# Fitting a nanobody to a Streptomyces HicB family protein

The most distinctive residue at this site is a phenylalanine that starts a strand just after a glycine-proline turn, offering an aromatic face for a binder to cover. It belongs to a HicB family protein from Streptomyces, of which this sequence may be one domain.

Target: MITYKATAERRGPFWVVRVDGLPEGEQNTTQGLTWTEAHENARDLVSLVLGIDDDPAAYAVELLLAEASGRTTPTH

Starting nanobody: QVQLVESGGGLVQTGDSLRLSCAASGRLSGIFIWGWFRQAPGKERELVAAIGGIRGKTYYADFAKGRFTISRDNAKNMLYLRMSSLKPEDTAVYYCAALDSLGDSSDFESDYYWGQGTQVTVSS

Here is the predicted structure of the unmutated complex.
Amino acid sequence: MITYKATAERRGPFWVVRVDGLPEGEQNTTQGLTWTEAHENARDLVSLVLGIDDDPAAYAVELLLAEASGRTTPTH
Amino acid sequence: QVQLVESGGGLVQTGDSLRLSCAASGRLSGIFIWGWFRQAPGKERELVAAIGGIRGKTYYADFAKGRFTISRDNAKNMLYLRMSSLKPEDTAVYYCAALDSLGDSSDFESDYYWGQGTQVTVSS
């Protein structure tokens, strides 16, 4: 099972999410008003871009908070 | 690099409808969230409605659901907000706003492109 890493940052009322590992030239950005919605939309983006079923057994998305220094860490 | 110009505000009565328009110009290719915010005197600017992402998903604040409709015309680069069943509590300056996917600021006001705003006043 492939896991796609994604980073989220707060931009006004939205979480803005960038998904890593999608083909060059494809859309890699989505959004949500909540963390849960942003994660769901990131999964949907992967499904749409790759043309695969939204099946939890097929792939996963790991959503991480973006850091100011450009590093993604799950610690505060 | 992106210019937004609102129009359609004015003085209306409780229960009236009004349509706001936003014309966008400049380099639009990076804009992925496009929407409306409002600010009443003494209050913080708040989201009203937005369209965003590859699917063009719409977002509405709770106070807007069932009364307001956001739409866009890609051929004309126009964004619309149709407001119905207006109440005095909807009195505010309404701003068109857009977020570029290439933004590099953490500050909300500098992170979005903003229009100058259009006043909506709803009398009782």
């Amino acid at each position: 099972m492939i896991t796609y890493k994604a980073t989220a940052e707060r931009r006004g009322p939205f979480w803005v999410v960038r998904v890593d590992g999608l083909p060059e030239g494809e859309q890699n950005t989505t959004q949500g008003l909540t963390w849960t919605e942003a994660h769901e939309n990131a999964r949907d983006l992967v499904s749409l871009v790759l043309g695969i079923d939204d099946d939890p057994a097929a792939y996963a998305v790991e959503l991480l908070l973006a850091e100011a220094s450009g590093r993604t860490t799950p610690t505060h | 690099q992106v210019q937004l110009v609102e129009s359609g505000g004015g003085l209306v009565q409780t229960g009236d409808s009004l349509r706001l328009s936003c014309a966008a110009s400049g380099r639009l290719s990076g804009i992925f969230i496009w929407g409306w915010f409002r600010q009443a005197p003494g209050k913080e600017r708040e989201l009203v409605a937005a369209i965003g992402g590859i699917r063009g998903k719409t977002y509405y604040a709770d106070f807007a659901k069932g009364r307001f409709t956001i739409s866009r015309d890609n051929a004309k680069n126009m964004l619309y907000l149709r407001m119905s069943s207006l109440k005095p509590e909807d009195t505010a300056v309404y701003y068109c706003a857009a977020l570029d996917s290439l933004g590099d600021s953490s500050d909300f006001e500098s992170d979005y492109y903003w229009g100058q705003g259009t006043q909506v006043t709803v009398s009782s």

Every structure and outcome here comes from a prediction model, and nothing has been measured in the lab. Numbering is sequential along each chain, with no antibody scheme.

That phenylalanine is the target's Phe14, and the nanobody surrounds it with Ile33, Leu47, Ala50 and Tyr59. CDR3 lies along the target's Arg11 and the turn, while CDR2 reaches the helix bearing Glu37, Asp44 and Leu48. Each trial mutates the working design, the best nanobody so far, and is compared with it.

## Trial 1: I33L, G103S, F108W

The binder's Ile33 packs against the target's Phe14 and Gln31. In CDR3, Gly103 hydrogen-bonds to Arg11 through backbone, and Phe108 covers Gly12 and Pro13. By the model, the variant is about as likely to bind as the start, which remains the working design. Each new residue keeps its predecessor's contacts, so these substitutions appear conservative.

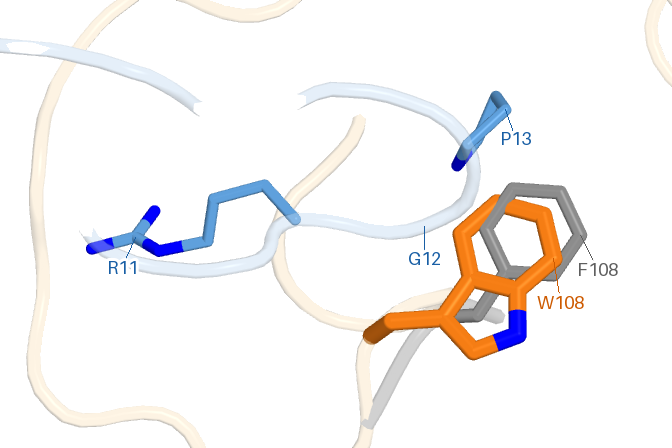
F108W beside the target's Arg11, Gly12 and Pro13, with the old side chain gray, the new one orange and target residues blue. Dashes in these pictures mark polar contacts in a single prediction; a bond that most other predictions lack is treated as absent in the text.

## Trial 2: G52N, R55D, Y59A, Y112F

In CDR2, Gly52 grazes the target's Gln31, Arg55 forms a salt bridge with Asp44, and Tyr59 spans Phe14, Gln31, Leu33 and Glu37. Tyr112 in CDR3 packs on Arg11 and hydrogen-bonds to its backbone. The model rates this variant less likely to bind and cannot place it confidently. Asp55 would set an acid against an acid, Ala59 removes a broad aromatic surface, and Phe112 lacks the hydroxyl. Any of these could contribute.

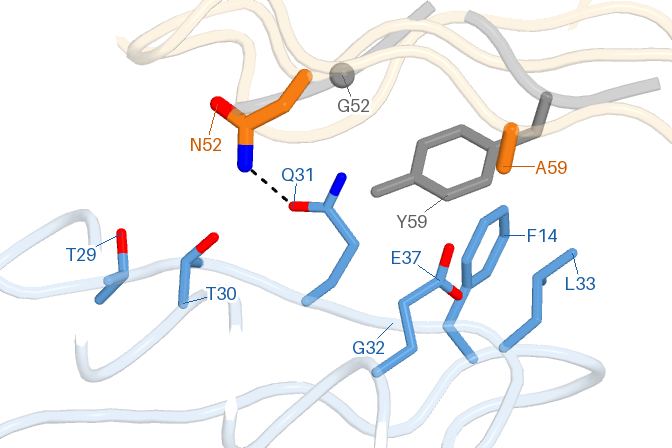
Y59A and G52N near the target's Phe14, Gln31, Leu33 and Glu37.

## Trial 3: L102R, D104S, D111S

Within CDR3, Leu102 has no consistent partner, Asp104 brushes the target's Arg11, and Asp111 makes a salt bridge with it. The variant is more likely to bind, by the model, and becomes the working design.

Both serines only skim Arg11, and Arg102 just reaches Arg18. Elsewhere, Ser101 now packs on the target's Thr29 and Tyr59 hydrogen-bonds to Glu37. The salt bridge is dispensable in this combination, perhaps because an exposed ion pair gains little over solvation and the less acidic loop settles better.

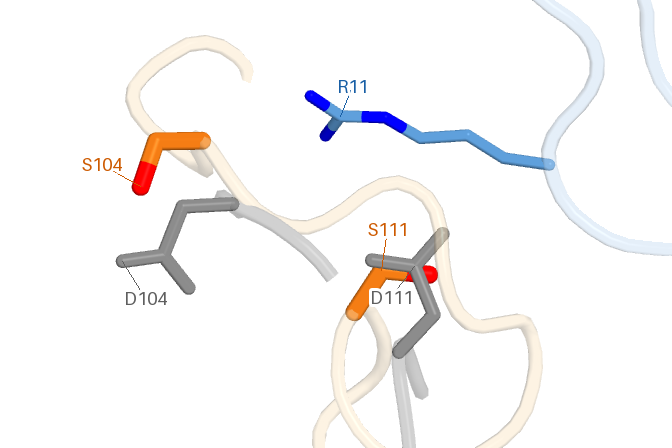
D111S and D104S beside the target's Arg11.

## Trial 4: G52V, S111T, Y112W

Gly52 sits at the edge of the target's Gln31, Ser111 lightly touches Arg11, and Tyr112 holds that arginine by packing and a hydrogen bond. Binding becomes far less likely in the model, and no reliable pose emerges. All three mutations add bulk, so crowding is plausible, and tryptophan cannot put a donor where the tyrosine hydroxyl sits.

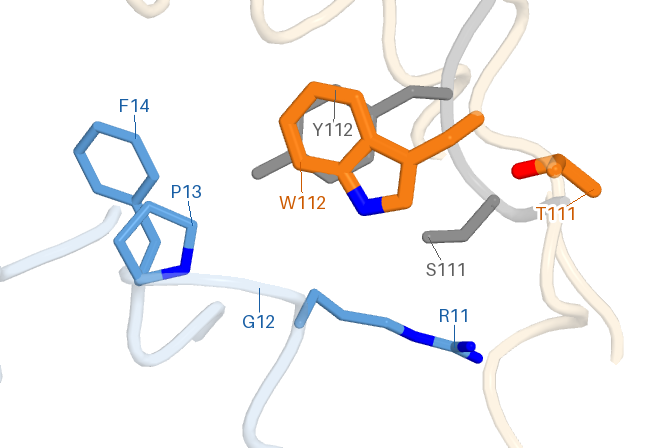
Y112W and S111T next to the target's Arg11, Gly12, Pro13 and Phe14.

## Trial 5: L99Y, S101L, S106N, Y112D

Leu99 and Tyr112 pack on the target's Arg11. Ser101 rests on Thr29 and makes a backbone hydrogen bond to Arg18, while Ser106 hardly reaches Arg10. This variant is much less likely to bind, by the model, and its placement is uncertain. Aspartate might seem a natural partner for Arg11, but it gives up the ring that lies against it. The larger residues at 99 and 101 may also displace the loop.

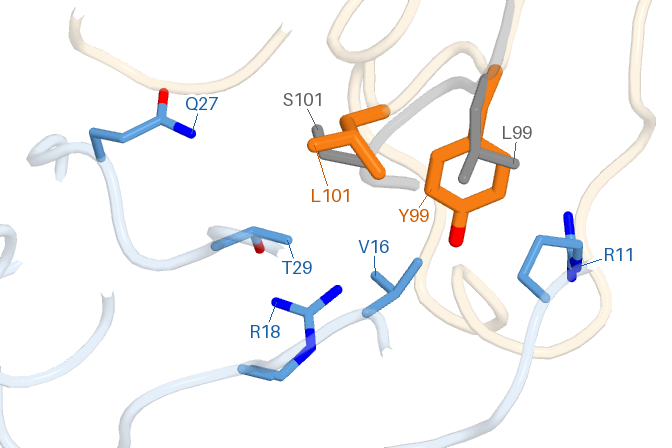
S101L and L99Y with the target's Arg11, Val16, Arg18 and Thr29.

## Trial 6: I33L, S104D

The binder's Ile33 contacts the target's Phe14 and Gln31, and Ser104 lies on the fringe of Arg11. The modelled likelihood of binding is essentially unchanged, and the working design stays. Leu33 keeps the same partners, Ile54 picks up the target's Leu45, and the restored Asp104 still only brushes Arg11. Charge at 104 therefore seems an unlikely explanation for trial 3.

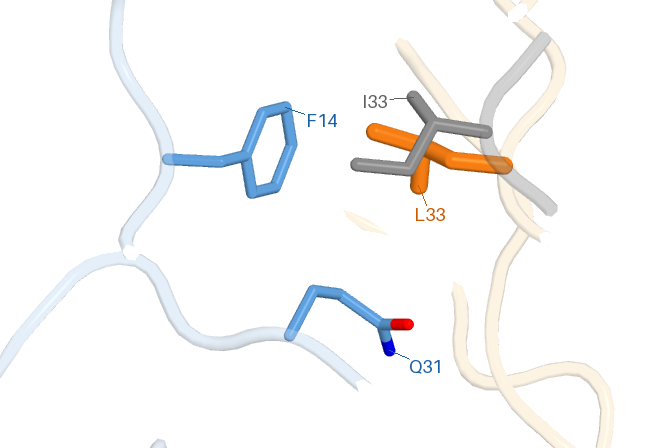
I33L against the target's Phe14 and Gln31.

## Trial 7: I33W, K57L, Y59R, G103S

Ile33 and Tyr59 share the target's Phe14 and Gln31, Lys57 now hydrogen-bonds to Asn41, and Gly103 has its backbone bond to Arg11. The model finds the variant far less likely to bind, with no settled pose. Ser103 was tolerated in trial 1, so suspicion falls on the others. Tryptophan may overfill the space beside Phe14, arginine replaces a ring with a flexible charge, and leucine cannot bond to Asn41.

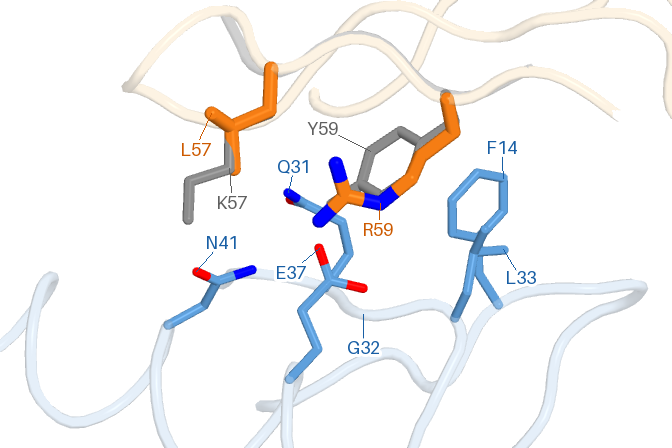
Y59R and K57L, laid onto the earlier design's pose, near the target's Phe14, Gln31, Glu37 and Asn41.

## Trial 8: L99S, S105N

Both CDR3 residues meet the target's Arg11, Leu99 by packing and Ser105 by a backbone hydrogen bond. By the model, the variant is less likely to bind. Ser99 gains a hydrogen bond to Arg11, but Asn105 only grazes it and Glu9. The bonds from Gly53 to Gln31 and from Tyr59 to Glu37 also disappear. A new polar contact may be poor compensation for lost packing and a lost backbone bond.

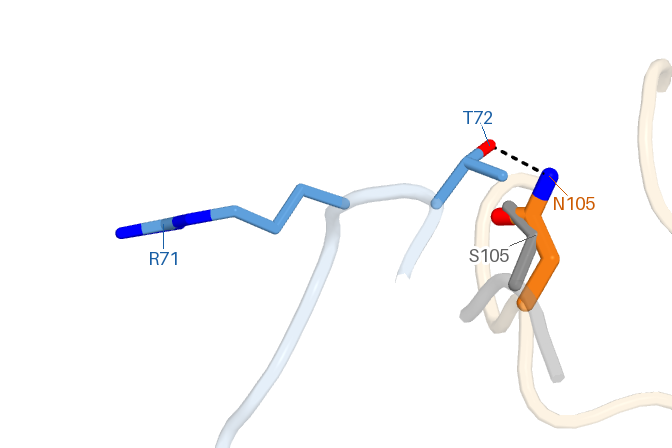
S105N with the target's Arg71 and Thr72.

## Trial 9: A50F, R55F, L99F, S101D

Ala50 lies against the target's Phe14, Arg55 pairs with Asp44, Leu99 packs on Arg11, and Ser101 meets Arg18 and Thr29. The variant is far less likely to bind in the model, which offers no dependable complex. Alanine already reaches Phe14, so a ring there may have nowhere to go. The Asp44 salt bridge is also impossible now, and these effects cannot be separated.

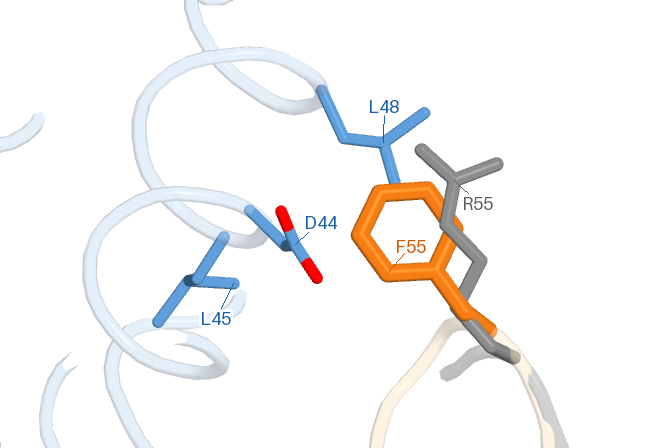
R55F by the target's Asp44, Leu45 and Leu48.

## Trial 10: G53A, S104T

Gly53 in CDR2 makes a backbone hydrogen bond to the target's Gln31, and Ser104 skims Arg11. The model judges binding neither more nor less likely, so neither mutation is kept. Ala53 has no steady contact, Thr104 stays peripheral, and the binder's Phe32 shifts from Thr30 to Gln31. Ile54 leaves Leu48, and Tyr59 loses its bond to Glu37. That bond and Gly53's, both also lost in trial 8, appear expendable.

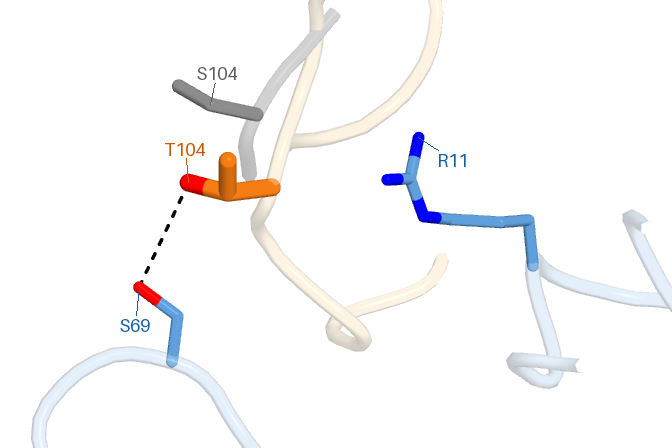
S104T with the target's Arg11 and Ser69.

## Trial 11: A50N, G103L, S104M

Ala50 packs on the target's Phe14, while Gly103 bonds through backbone to Arg11 and Ser104 lies at its margin. Binding is much less likely, by the model, and the pose is unresolved. Asn50 would press a polar amide against an aromatic face, and two large hydrophobic side chains may distort the loop along Arg11.

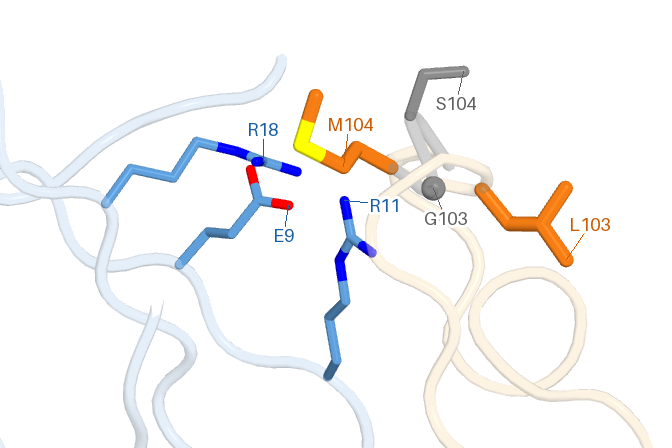
S104M and G103L, laid onto the earlier design's pose, near the target's Glu9, Arg11 and Arg18.

## Trial 12: I33L, G53S, G103S, F108W

The mutations of trial 1 return, at positions touching the target's Phe14, Gln31, Arg11 and the turn. They are joined by a change at Gly53, whose backbone bonds to Gln31. The model makes this variant far more likely to bind, and it becomes the working design.

Ser53 hydrogen-bonds to the target's Gln27, which alanine's side chain could not do. Trp108 packs on Arg11 and Gly12, Leu33 and Ser103 keep the old contacts, and Ile54 adds Leu45. Ser53 is a tempting explanation, since the other three were neutral together. However, CDR3 has changed since then, so the gain may need the combination.

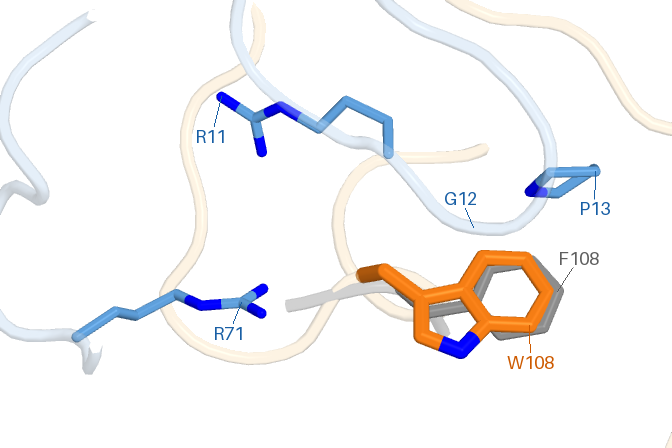
F108W with the target's Arg11, Gly12, Pro13 and Arg71.

## Trial 13: R55F, R102K

Arg55 packs on the target's Asp44 and Leu48 and forms a salt bridge with the aspartate, whereas Arg102 has no steady partner. This pair leaves the nanobody less likely to bind, by the model. Phe55 packs on Asp44, Leu45 and Leu48, but the salt bridge is gone and Ile54 loses Leu48. Since Lys102 keeps its charge and stays clear of the target, the likelier cost is covering Asp44 without a counter-charge.

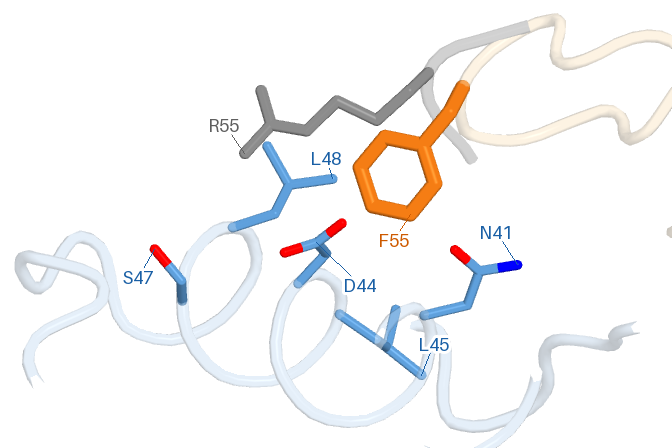
R55F against the target's Asp44, Leu45 and Leu48.

## Trial 14: W34M, I54V

Trp34 in CDR1 makes no lasting target contact, and Ile54 packs on the target's Gln27, Leu45 and Leu48. The variant is more likely to bind in the model, and both mutations join the working design. Val54 keeps Gln27 and Leu45 but gives up Leu48, Met34 stays off the interface, and Phe32 loses Gln31. These contacts do not explain the gain, which might come from how the loops are supported.

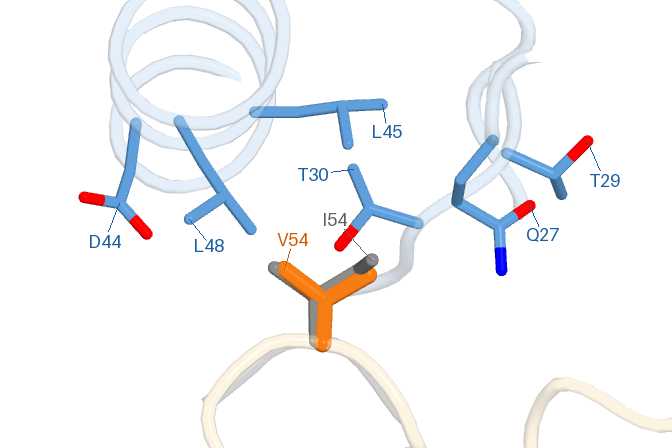
I54V near the target's Gln27, Leu45 and Leu48.

## Trial 15: G52L, S105L

Gly52 just touches the target's Gln31, and Ser105 makes a backbone hydrogen bond to Arg11. The model considers the variant far less likely to bind. Leu52 does pack on Gln31, but Tyr59 loses its bond to that residue's backbone and Lys57 leaves Asn41. Leu105 only grazes Arg11, and Tyr112 no longer packs there. The added bulk seems to push established contacts apart.

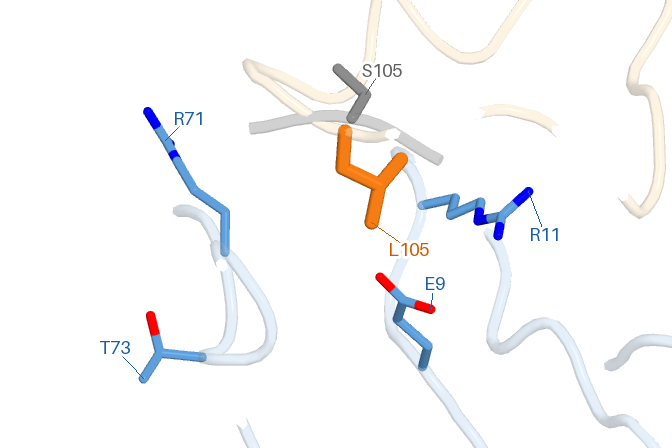
S105L with the target's Glu9, Arg11, Arg71 and Thr73.

## Trial 16: L33V, Y59R, L99M

The binder's Leu33 packs on Phe14 and Gln31, and Leu99 now only brushes Arg11 and Val16. Tyr59 covers the target's Phe14, Gln31, Leu33 and Glu37, with hydrogen bonds to Gln31 and Asn41. By the model, binding is far less likely, and no trustworthy pose results. As in trial 7, losing the tyrosine's combined packing and hydrogen bonding is a plausible cause, though its companions may contribute.

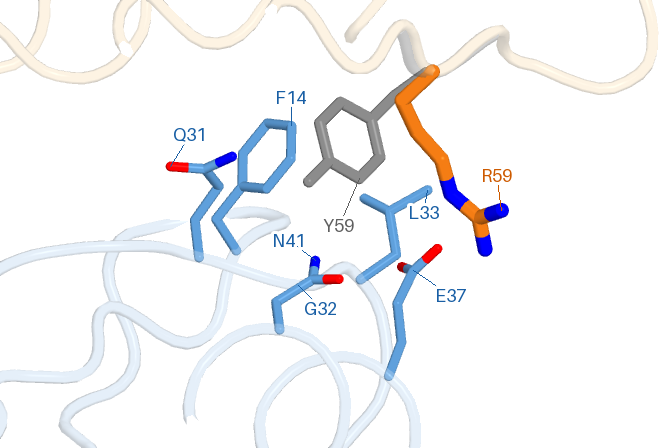
Y59R, laid onto the earlier design's pose, among the target's Phe14, Gln31, Leu33, Glu37 and Asn41.

## The resulting design

The best design comes from trial 14 and carries I33L, W34M, G53S, I54V, L102R, G103S, D104S, F108W and D111S. By the model, it is far more likely to bind than the start, and its predicted interface is confident.

Final nanobody: QVQLVESGGGLVQTGDSLRLSCAASGRLSGIFLMGWFRQAPGKERELVAAIGSVRGKTYYADFAKGRFTISRDNAKNMLYLRMSSLKPEDTAVYYCAALDSRSSSSDWESSYYWGQGTQVTVSS

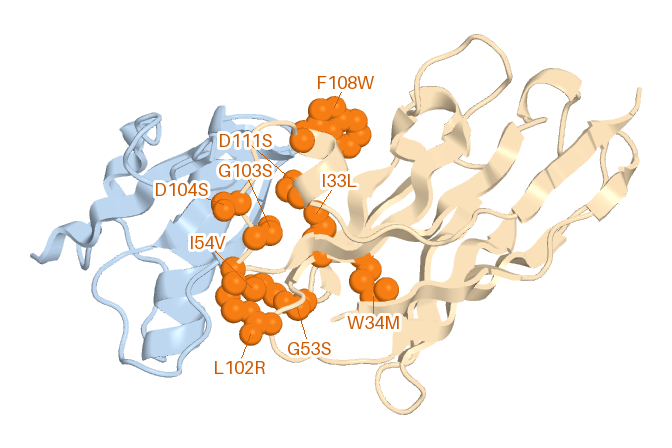
The whole final complex, with the target pale blue, the binder pale orange and side chains that differ from the start as orange spheres.

## What this target wants

The predictions favor a close hydrophobic fit around the target's Pro13 and Phe14, supplied by the binder's Phe37, Leu47, a small Ala50 and leucine or isoleucine at 33. Tyr59 extends that fit to Gln31 and the helix with its ring and hydrogen bonds.

Along the target's Arg11, they favor aromatic packing from Trp108 and Tyr112 and backbone bonding from a loop of small residues, including Ser101 and Ser105, with no need for an acid at 104 or 111. In CDR2, they favor serine at 53 for Gln27, a compact hydrophobe at 54 for Leu45, and arginine at 55 for Asp44.

The changes to avoid are added bulk at 50, 52, 101 or 105 and replacement of Arg55, Tyr59, Leu99 or Tyr112. Every variant with one of these is predicted less likely to bind, although each carries other mutations too, so no single position is proven responsible.